Side chain changes in a minibinder for a DUF2383 domain-containing protein

The starting design is a 70-residue minibinder that lays two helices and their connecting loop against a helical face of its target, a DUF2383 domain-containing protein. All structures and outcomes described here are computed, and none has been measured in an experiment.

Target sequence: METNREIISDLKGLVNIVNDGKEGYATASEATDSGELKTVFLKYAAQRADFADELKEHIAQHGGDSDNQEGGILGALHRTWIDIKQALNSKEDAAILSAIETGEKAAIEKYDKVLENYGSHLDHIVLLQRQRTGILEALKEIETYHLRLVR

Starting design: NAPTPAERRELQRQLRVVRARMDRLEPRILRLIDKGSKRTPEEKAAMRRLLAQYAVAYAERRRIVEALAQ

Modelled complex:
């Protein structure tokens, strides 16, 4: 189906997205005064760091190695998370939660696009579906907190 | 259910202790998150332990704050 080089390129895009999420949750954890939300945000920042590691290990196993990692990982922030970065620094938890929801929905869309294109390789599917499920679970928890604030 | 003055002083002491613990844990957790793929397996396990310790400390802080609010 797709070449190994194309698959590796798309996986590097996902590394950028999960690193953006890591930075977004870390920023949110420093911005909120809610101990409960801070705990949740730290948990999900750590989750995204782990997802990035898993994707990098997967890329390395399939021949995409270190010279591509530096170029793709160090310089990139996904534009969606950049657009909401000011909201992530807000002291208003509703604004922080809304910004996170926007970022998580964009991440899920990117995972879905990659899964749609490369669904013939079991190693990729298993990893990406598990990570996508984790992102969706995070989104649902964030939406729950957001609804509590609006009510 | 309101605490006596002696109980209030002890709760306030406990609150200071748990807040200090959380303040020490947070930057350690954030440093390990920022380290990313350079973490050893031992550092990944430490991050998870620190997150668990933070959650326990937060739950204790909540209990103390609720007791003081009575």
């Amino acid at each position: 189906m797709e070449t190994n080089r194309e698959i590796i390129s798309d996986l590097k895009g996902l590394v950028n997205i999960v690193n953006d999420g890591k930075e977004g949750y870390a920023t949110a954890s420093e911005a909120t005064d809610s101990g409960e939300l801070k705990t949740v945000f730290l948990k999900y920042a750590a989750q995204r760091a782990d997802f990035a590691d898993e994707l990098k290990e997967h890329i390395a196993q399939h021949g995409g190695d270190s010279d591509n990692q530096e170029g793709g990982i160090l310089g990139a922030l996904h534009r969606t998370w950049i657009d909401i970065k000011q909201a992530l620094n807000s002291k208003e938890d509703a604004a922080i939660l809304s910004a996170i929801e926007t970022g998580e929905k964009a991440a899920i869309e990117k995972y879905d696009k990659v899964l749609e294109n490369y669904g013939s390789h079991l190693d990729h599917i298993v990893l990406l579906q598990r990570q996508r499920t984790g992102i969706l679970e995070a989104l649902k928890e964030i939406e729950t907190y957001h609804l509590r604030l609006v009510r | 259910n309101a605490p006596t003055p002696a109980e209030r002083r002890e709760l306030q002491r406990q609150l200071r202790v748990v807040r200090a613990r959380m303040d020490r844990l947070e930057p350690r957790i954030l440093r390990l998150i920022d380290k990313g793929s350079k973490r050893t397996p031992e550092e990944k396990a430490a991050m998870r332990r620190l997150l668990a310790q933070y959650a326990v400390a937060y739950a204790e802080r909540r209990r103390i704050v609720e007791a003081l609010a009575q």

The binder's Leu30, Ile33, Met47, Leu51 and Tyr54 cover a nonpolar patch around target Leu42, Ala45 and Ala46. At one end, binder Arg39, Lys44 and Arg48 form salt bridges with the target's acidic pair, Asp50 and Asp53. At the other, binder Tyr58 rests on target Gly35 and Glu36. Each variant is made from the running best, initially this design, and compared with it.

1. What happens when binder Leu30, in the first helix, changes to Tyr? Prediction: The variant scores below the starting design. Leucine nestles against target Ala26, Glu30 and Leu42. The tyrosine variant cannot be placed reliably on the target, so its contacts are unknown, but a rigid ring may fit this spot poorly.

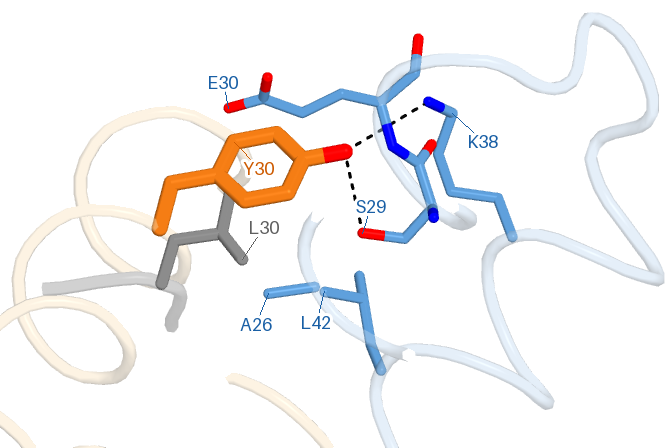
Leu30 to Tyr, with the old side chain in gray, the new one in orange, and target Ala26, Glu30, Leu42 and their neighbors in blue. Dashes in these pictures mark polar contacts in a single prediction; the text follows the consensus of the predictions, so the two can differ.

2. How does binder Leu30 to Phe fare? Prediction: It is expected to reduce affinity sharply. Again the binding arrangement is uncertain. Phenylalanine lacks tyrosine's hydroxyl, which suggests that the ring itself is the trouble beside target Ala26 and Leu42.

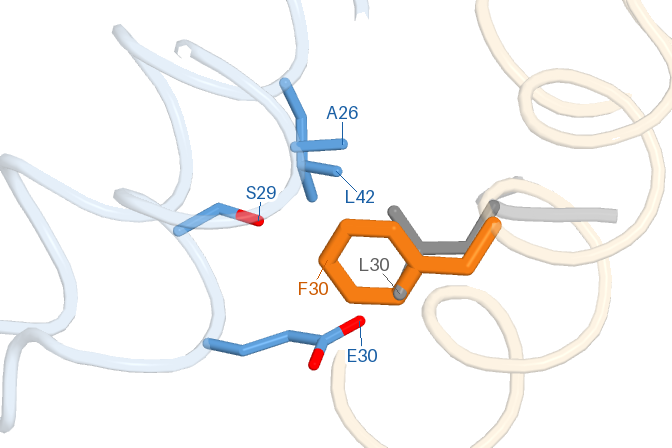
Leu30 to Phe, beside target Ala26, Ser29, Glu30 and Leu42.

3. What about Tyr58 to Leu, in the binder's second helix? Prediction: This is a much poorer predicted binder. Tyrosine lies over target Gly35 and Glu36 and hydrogen bonds to the latter's backbone. Leucine's side chain cannot make such a bond, a possible cause, though no dependable model of the complex shows what it does instead.

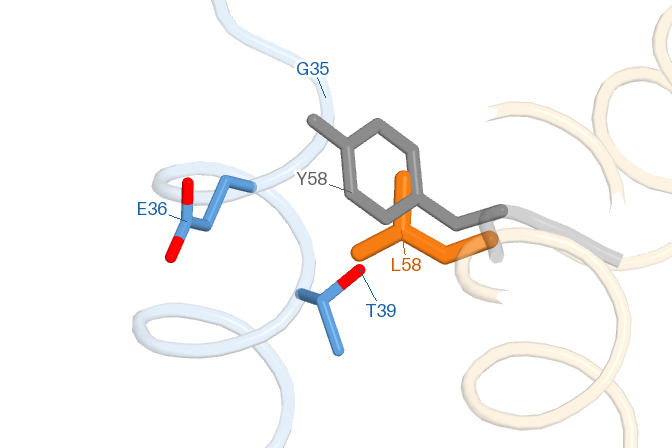
Tyr58 to Leu, near target Gly35, Glu36 and Thr39.

4. What does Glu26 to His do in the binder's first helix? Prediction: It is expected to enhance affinity greatly, giving a new running best. Glutamate touches target Lys38 and forms a salt bridge with it. Histidine gives up the bridge but keeps the contact, hydrogen bonds to target Ser29 and reaches Leu42. Binder Ile29 also meets target Leu42, and binder Tyr54 meets target Lys38. A ring with polar nitrogens seems well suited to this border between polar and greasy surface.

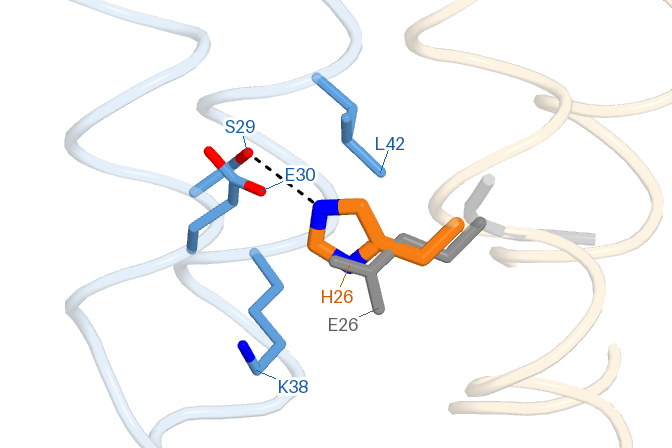
Glu26 to His, among target Ser29, Glu30, Lys38 and Leu42.

5. And if binder His26 changes to Asn? Prediction: The variant scores far below the running best. Its position on the target is unresolved. Asparagine can hydrogen bond too, but is probably too small to span target Ser29, Lys38 and Leu42 as histidine does.

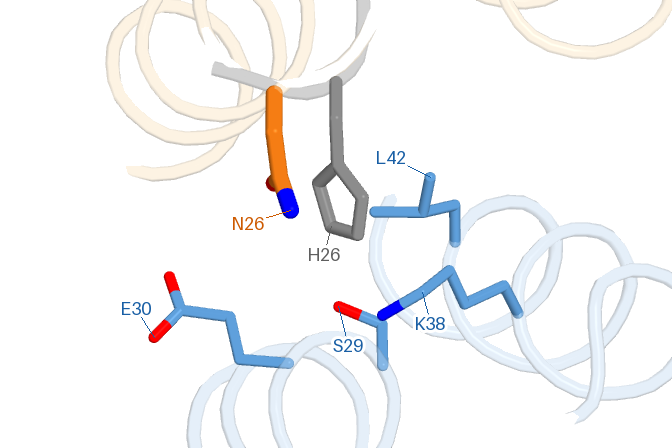
His26 to Asn, with target Ser29, Glu30, Lys38 and Leu42.

6. What comes of pairing Ile33 to Val with Tyr54 to Phe, one on each binder helix? Prediction: The pair makes a better predicted binder, and both changes are carried forward. Valine keeps isoleucine's contacts with target Lys22, Ala45 and Ala46, and its backbone gains a hydrogen bond to Lys22. Phenylalanine covers target Lys38, Thr39 and Leu42 just as tyrosine does. In the loop, binder Lys38 gains a salt bridge with target Glu57, while binder Arg39 loses its bridge to target Asp50 and nears the like charge of target Lys22. Neither change can be credited alone.

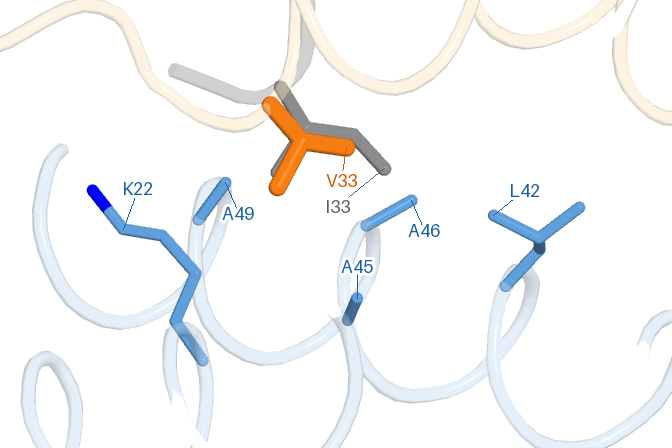
Ile33 to Val, facing target Lys22, Ala45 and Ala46.

7. What if binder Val33 returns to Ile while Met47, in the second helix, changes to Gln? Prediction: Together they are predicted to be very damaging. The backbone hydrogen bond to target Lys22 disappears, and glutamine only grazes target Ala46, where methionine sits snugly. Salt bridges around the loop also rearrange. Either change, or both, could be responsible.

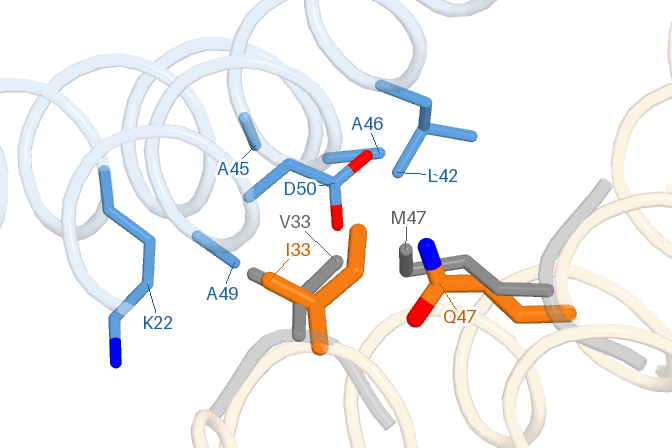
Val33 to Ile and Met47 to Gln, with target Lys22, Ala45, Ala46 and Asp50.

8. How does binder Tyr58 to Arg compare? Prediction: It scores far below the running best. Arginine lies against target Gly35 and Glu36 as tyrosine does, but forms no salt bridge there despite the opposite charge. The distant loop loses some contact with target Asp53. The local contacts do not explain so large a drop.

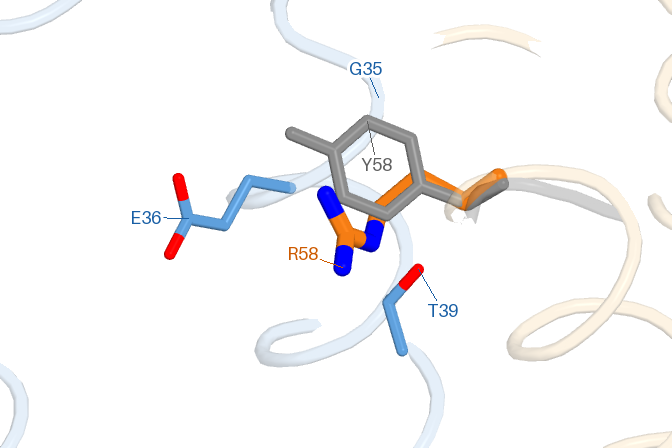
Tyr58 to Arg, beside target Gly35, Glu36 and Thr39.

9. What is the effect of Arg39 to Asp in the binder's loop? Prediction: A large loss of affinity is expected. Arginine forms a salt bridge with target Asp53, leans on Ala49 and hydrogen bonds to that residue's backbone. Aspartate makes no lasting contact with the target. It is shorter, and its negative charge is probably repelled by target Asp50 and Asp53.

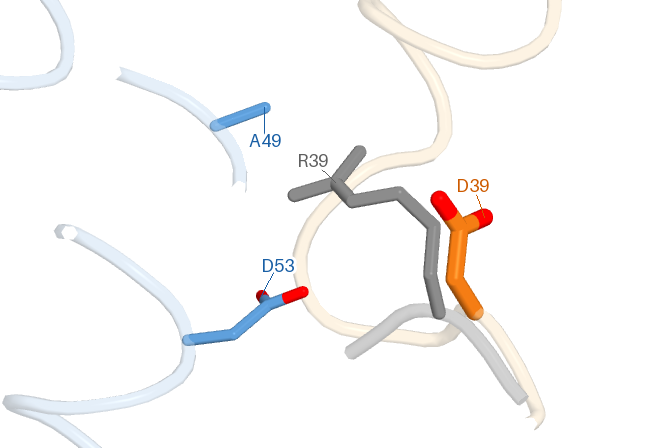
Arg39 to Asp, near target Ala49 and Asp53.

10. Where does binder Tyr58 to Asn land? Prediction: It scores above the running best and takes its place. Asparagine leaves target Gly35 but hydrogen bonds to Glu36, which tyrosine by this stage only touches. Binder Met22 now covers target Gly35. The loop regains its bridge from Arg39 to target Asp50 and a backbone hydrogen bond from Ser37 to target Asp53, while losing the bridge to target Glu57. A compact polar side chain may engage target Glu36 while leaving room for its neighbors.

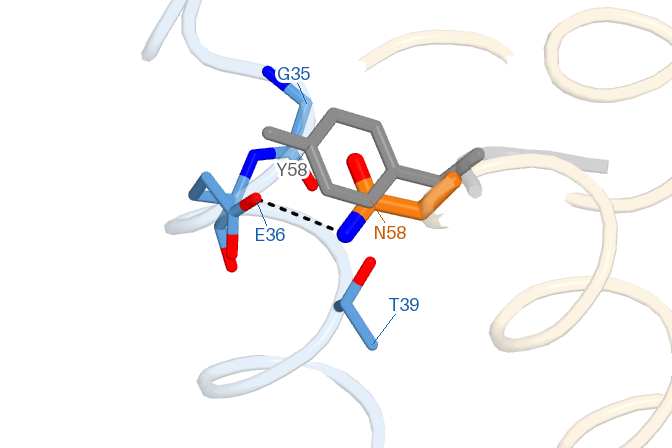
Tyr58 to Asn, with target Gly35, Glu36 and Thr39.

11. What does binder Met47 to Gln do on its own? Prediction: It is predicted to be tolerated, scoring about level, and Met47 stays. Glutamine merely brushes target Ala46 and Asp50, so methionine's closer contact appears dispensable. This points toward Val33 to Ile as the costly part of variant 7, although the backgrounds differ at position 58.

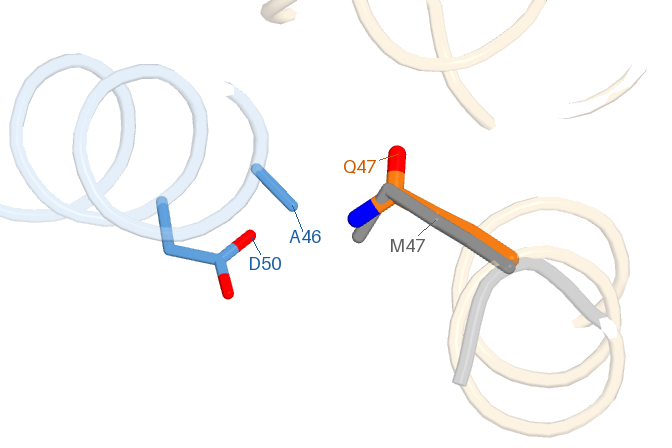
Met47 to Gln, opposite target Ala46 and Asp50.

12. How does the binder respond to Val33 to Trp with Arg39 to His? Prediction: The result is a far poorer predicted binder. Tryptophan retains valine's contacts and adds target Leu42. Histidine hydrogen bonds to target Asp53, but arginine's salt bridges to Asp50 and Asp53 are gone. Lost charge pairing, added bulk or both may account for the fall.

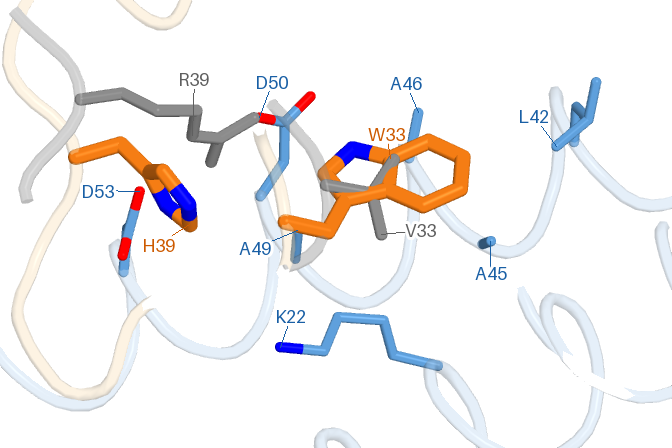
Val33 to Trp and Arg39 to His, along target Lys22, Leu42, Ala46, Asp50 and Asp53.

13. What follows from binder Leu30 to Phe together with Arg61 to Lys in the second helix? Prediction: The combination is expected to reduce affinity severely. Arg61 normally touches target Gly35 and forms a salt bridge with Glu36, but this variant yields no trustworthy arrangement to compare. Given variant 2, phenylalanine is a likely cause, and the lysine's own effect is unknown.

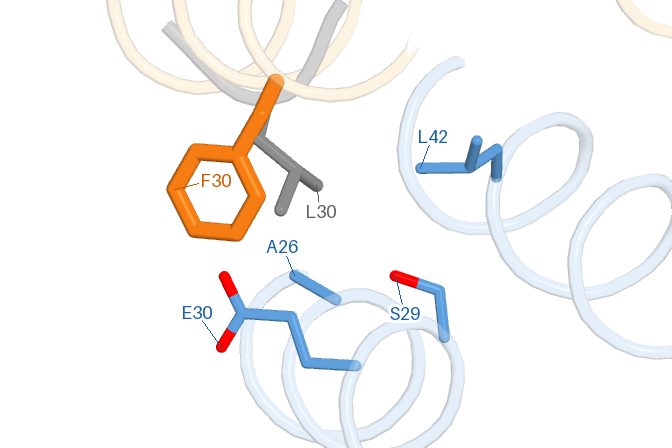
Leu30 to Phe, among target Ala26, Ser29, Glu30 and Leu42.

14. What about Ile29 to Ser in the binder's first helix, with Ala55 to His in its second? Prediction: This variant scores far below the running best. Serine still reaches target Leu42, and histidine, like alanine, hardly meets target Thr39. Binder His26 slips off target Lys38, and binder Asn58 sits less closely on target Glu36. A small polar residue may cover a leucine poorly, but the two changes cannot be separated.

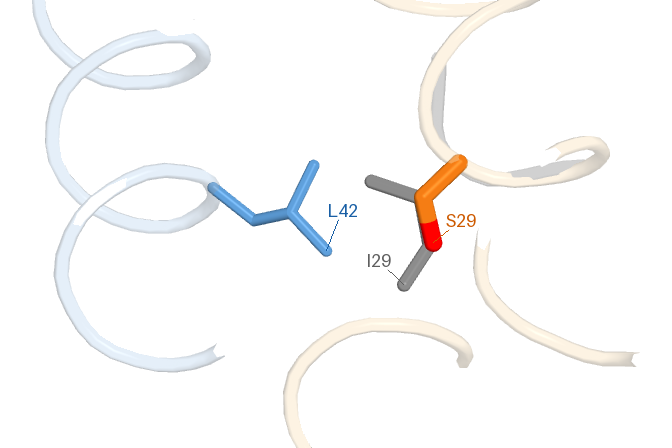
Ile29 to Ser, next to target Leu42.

15. How does binder Leu30 to Lys turn out? Prediction: Affinity is expected to stay about the same, and Leu30 is kept. Lysine touches target Glu30, without a salt bridge, and gives up Ala26 and Leu42. Its flexibility and the nearby opposite charge may offset that loss. The earlier results at this position therefore look more like a matter of shape than a strict need for a nonpolar residue.

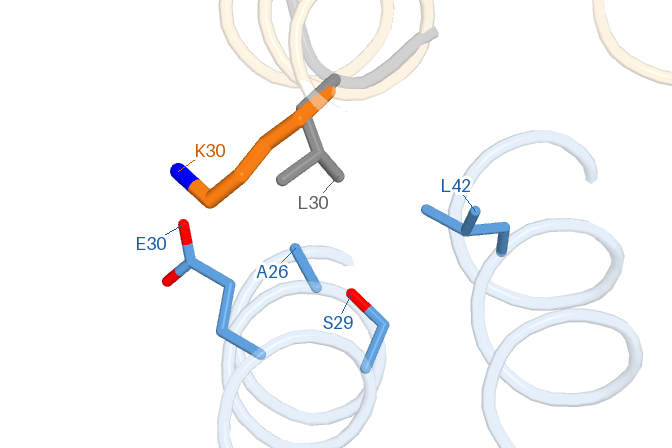
Leu30 to Lys, near target Ala26, Ser29, Glu30 and Leu42.

16. What happens with binder Asn58 to His? Prediction: The change is predicted to be damaging. Histidine rests on target Gly35 and Glu36 without asparagine's hydrogen bond. Binder Met22 and Arg61 both lose target Gly35, and Arg61 loses its salt bridge with target Glu36. The ring may be displacing useful neighbors.

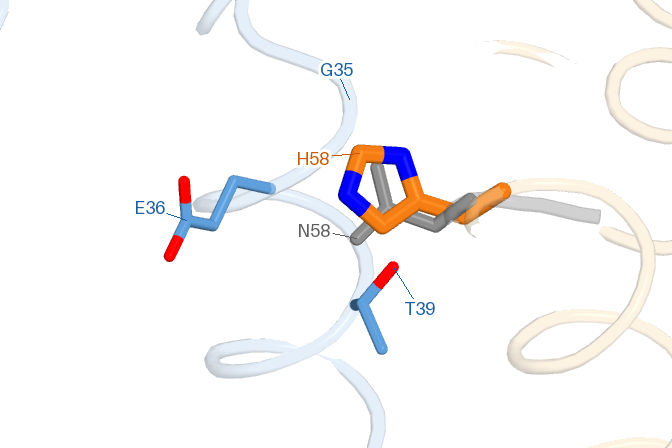
Asn58 to His, facing target Gly35, Glu36 and Thr39.

17. What does Asp34 to Trp do in the binder's first helix? Prediction: It scores about level with the running best and is not adopted. Aspartate only skims target Lys22, whereas tryptophan spreads across Lys22, Glu23 and Ala26. The contacts do not show why this added coverage brings no predicted gain.

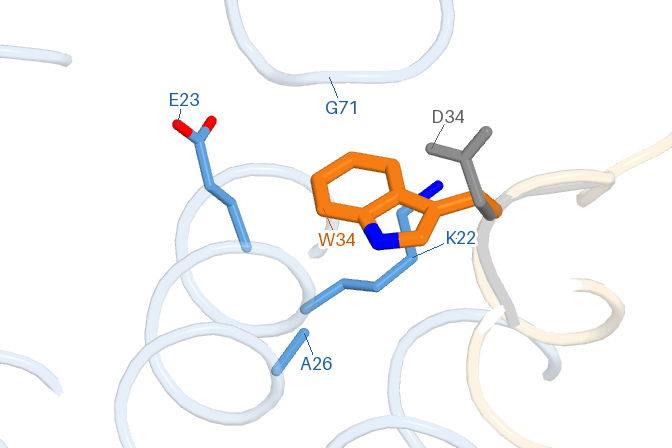
Asp34 to Trp, beside target Lys22, Glu23, Ala26 and Gly71.

The best design overall is variant 10, a far better predicted binder than the start, with a confidently modelled interface. It carries Glu26 to His, Ile33 to Val, Tyr54 to Phe and Tyr58 to Asn.

Final design: NAPTPAERRELQRQLRVVRARMDRLHPRILRLVDKGSKRTPEEKAAMRRLLAQFAVANAERRRIVEALAQ

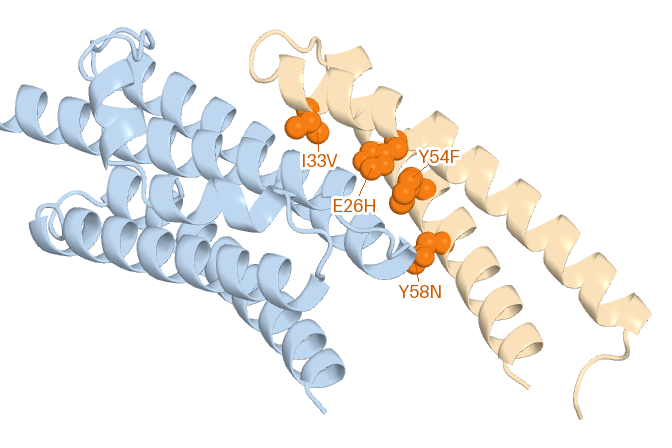
The whole final complex, with the target pale blue, the binder pale orange and the side chains that differ from the start as orange spheres.

For this target, the predictions favor a nonpolar center with well-fitted polar edges. Binder Ile29, Leu30, Leu51 and Phe54 surround target Leu42, while Val33 covers target Ala45 and Ala46. Val33 and Phe54 earn their place as a pair. The clearest single gain is histidine at binder position 26, which both hydrogen bonds to target Ser29 and touches Leu42.

At the acidic ends of the site, the predictions favor a positive Arg39 facing target Asp50 and Asp53, and a small, hydrogen-bonding Asn58 at target Glu36, with room for binder Met22 and Arg61 alongside. Binder positions 34 and 47 look more forgiving, and position 30 accepts lysine.

The predictions argue against aromatic rings at binder position 30, glutamate or asparagine at 26, aspartate at 39, and leucine, arginine or histidine at 58. They also disfavor Trp33 with His39 and Ser29 with His55, though these are judged only in combination.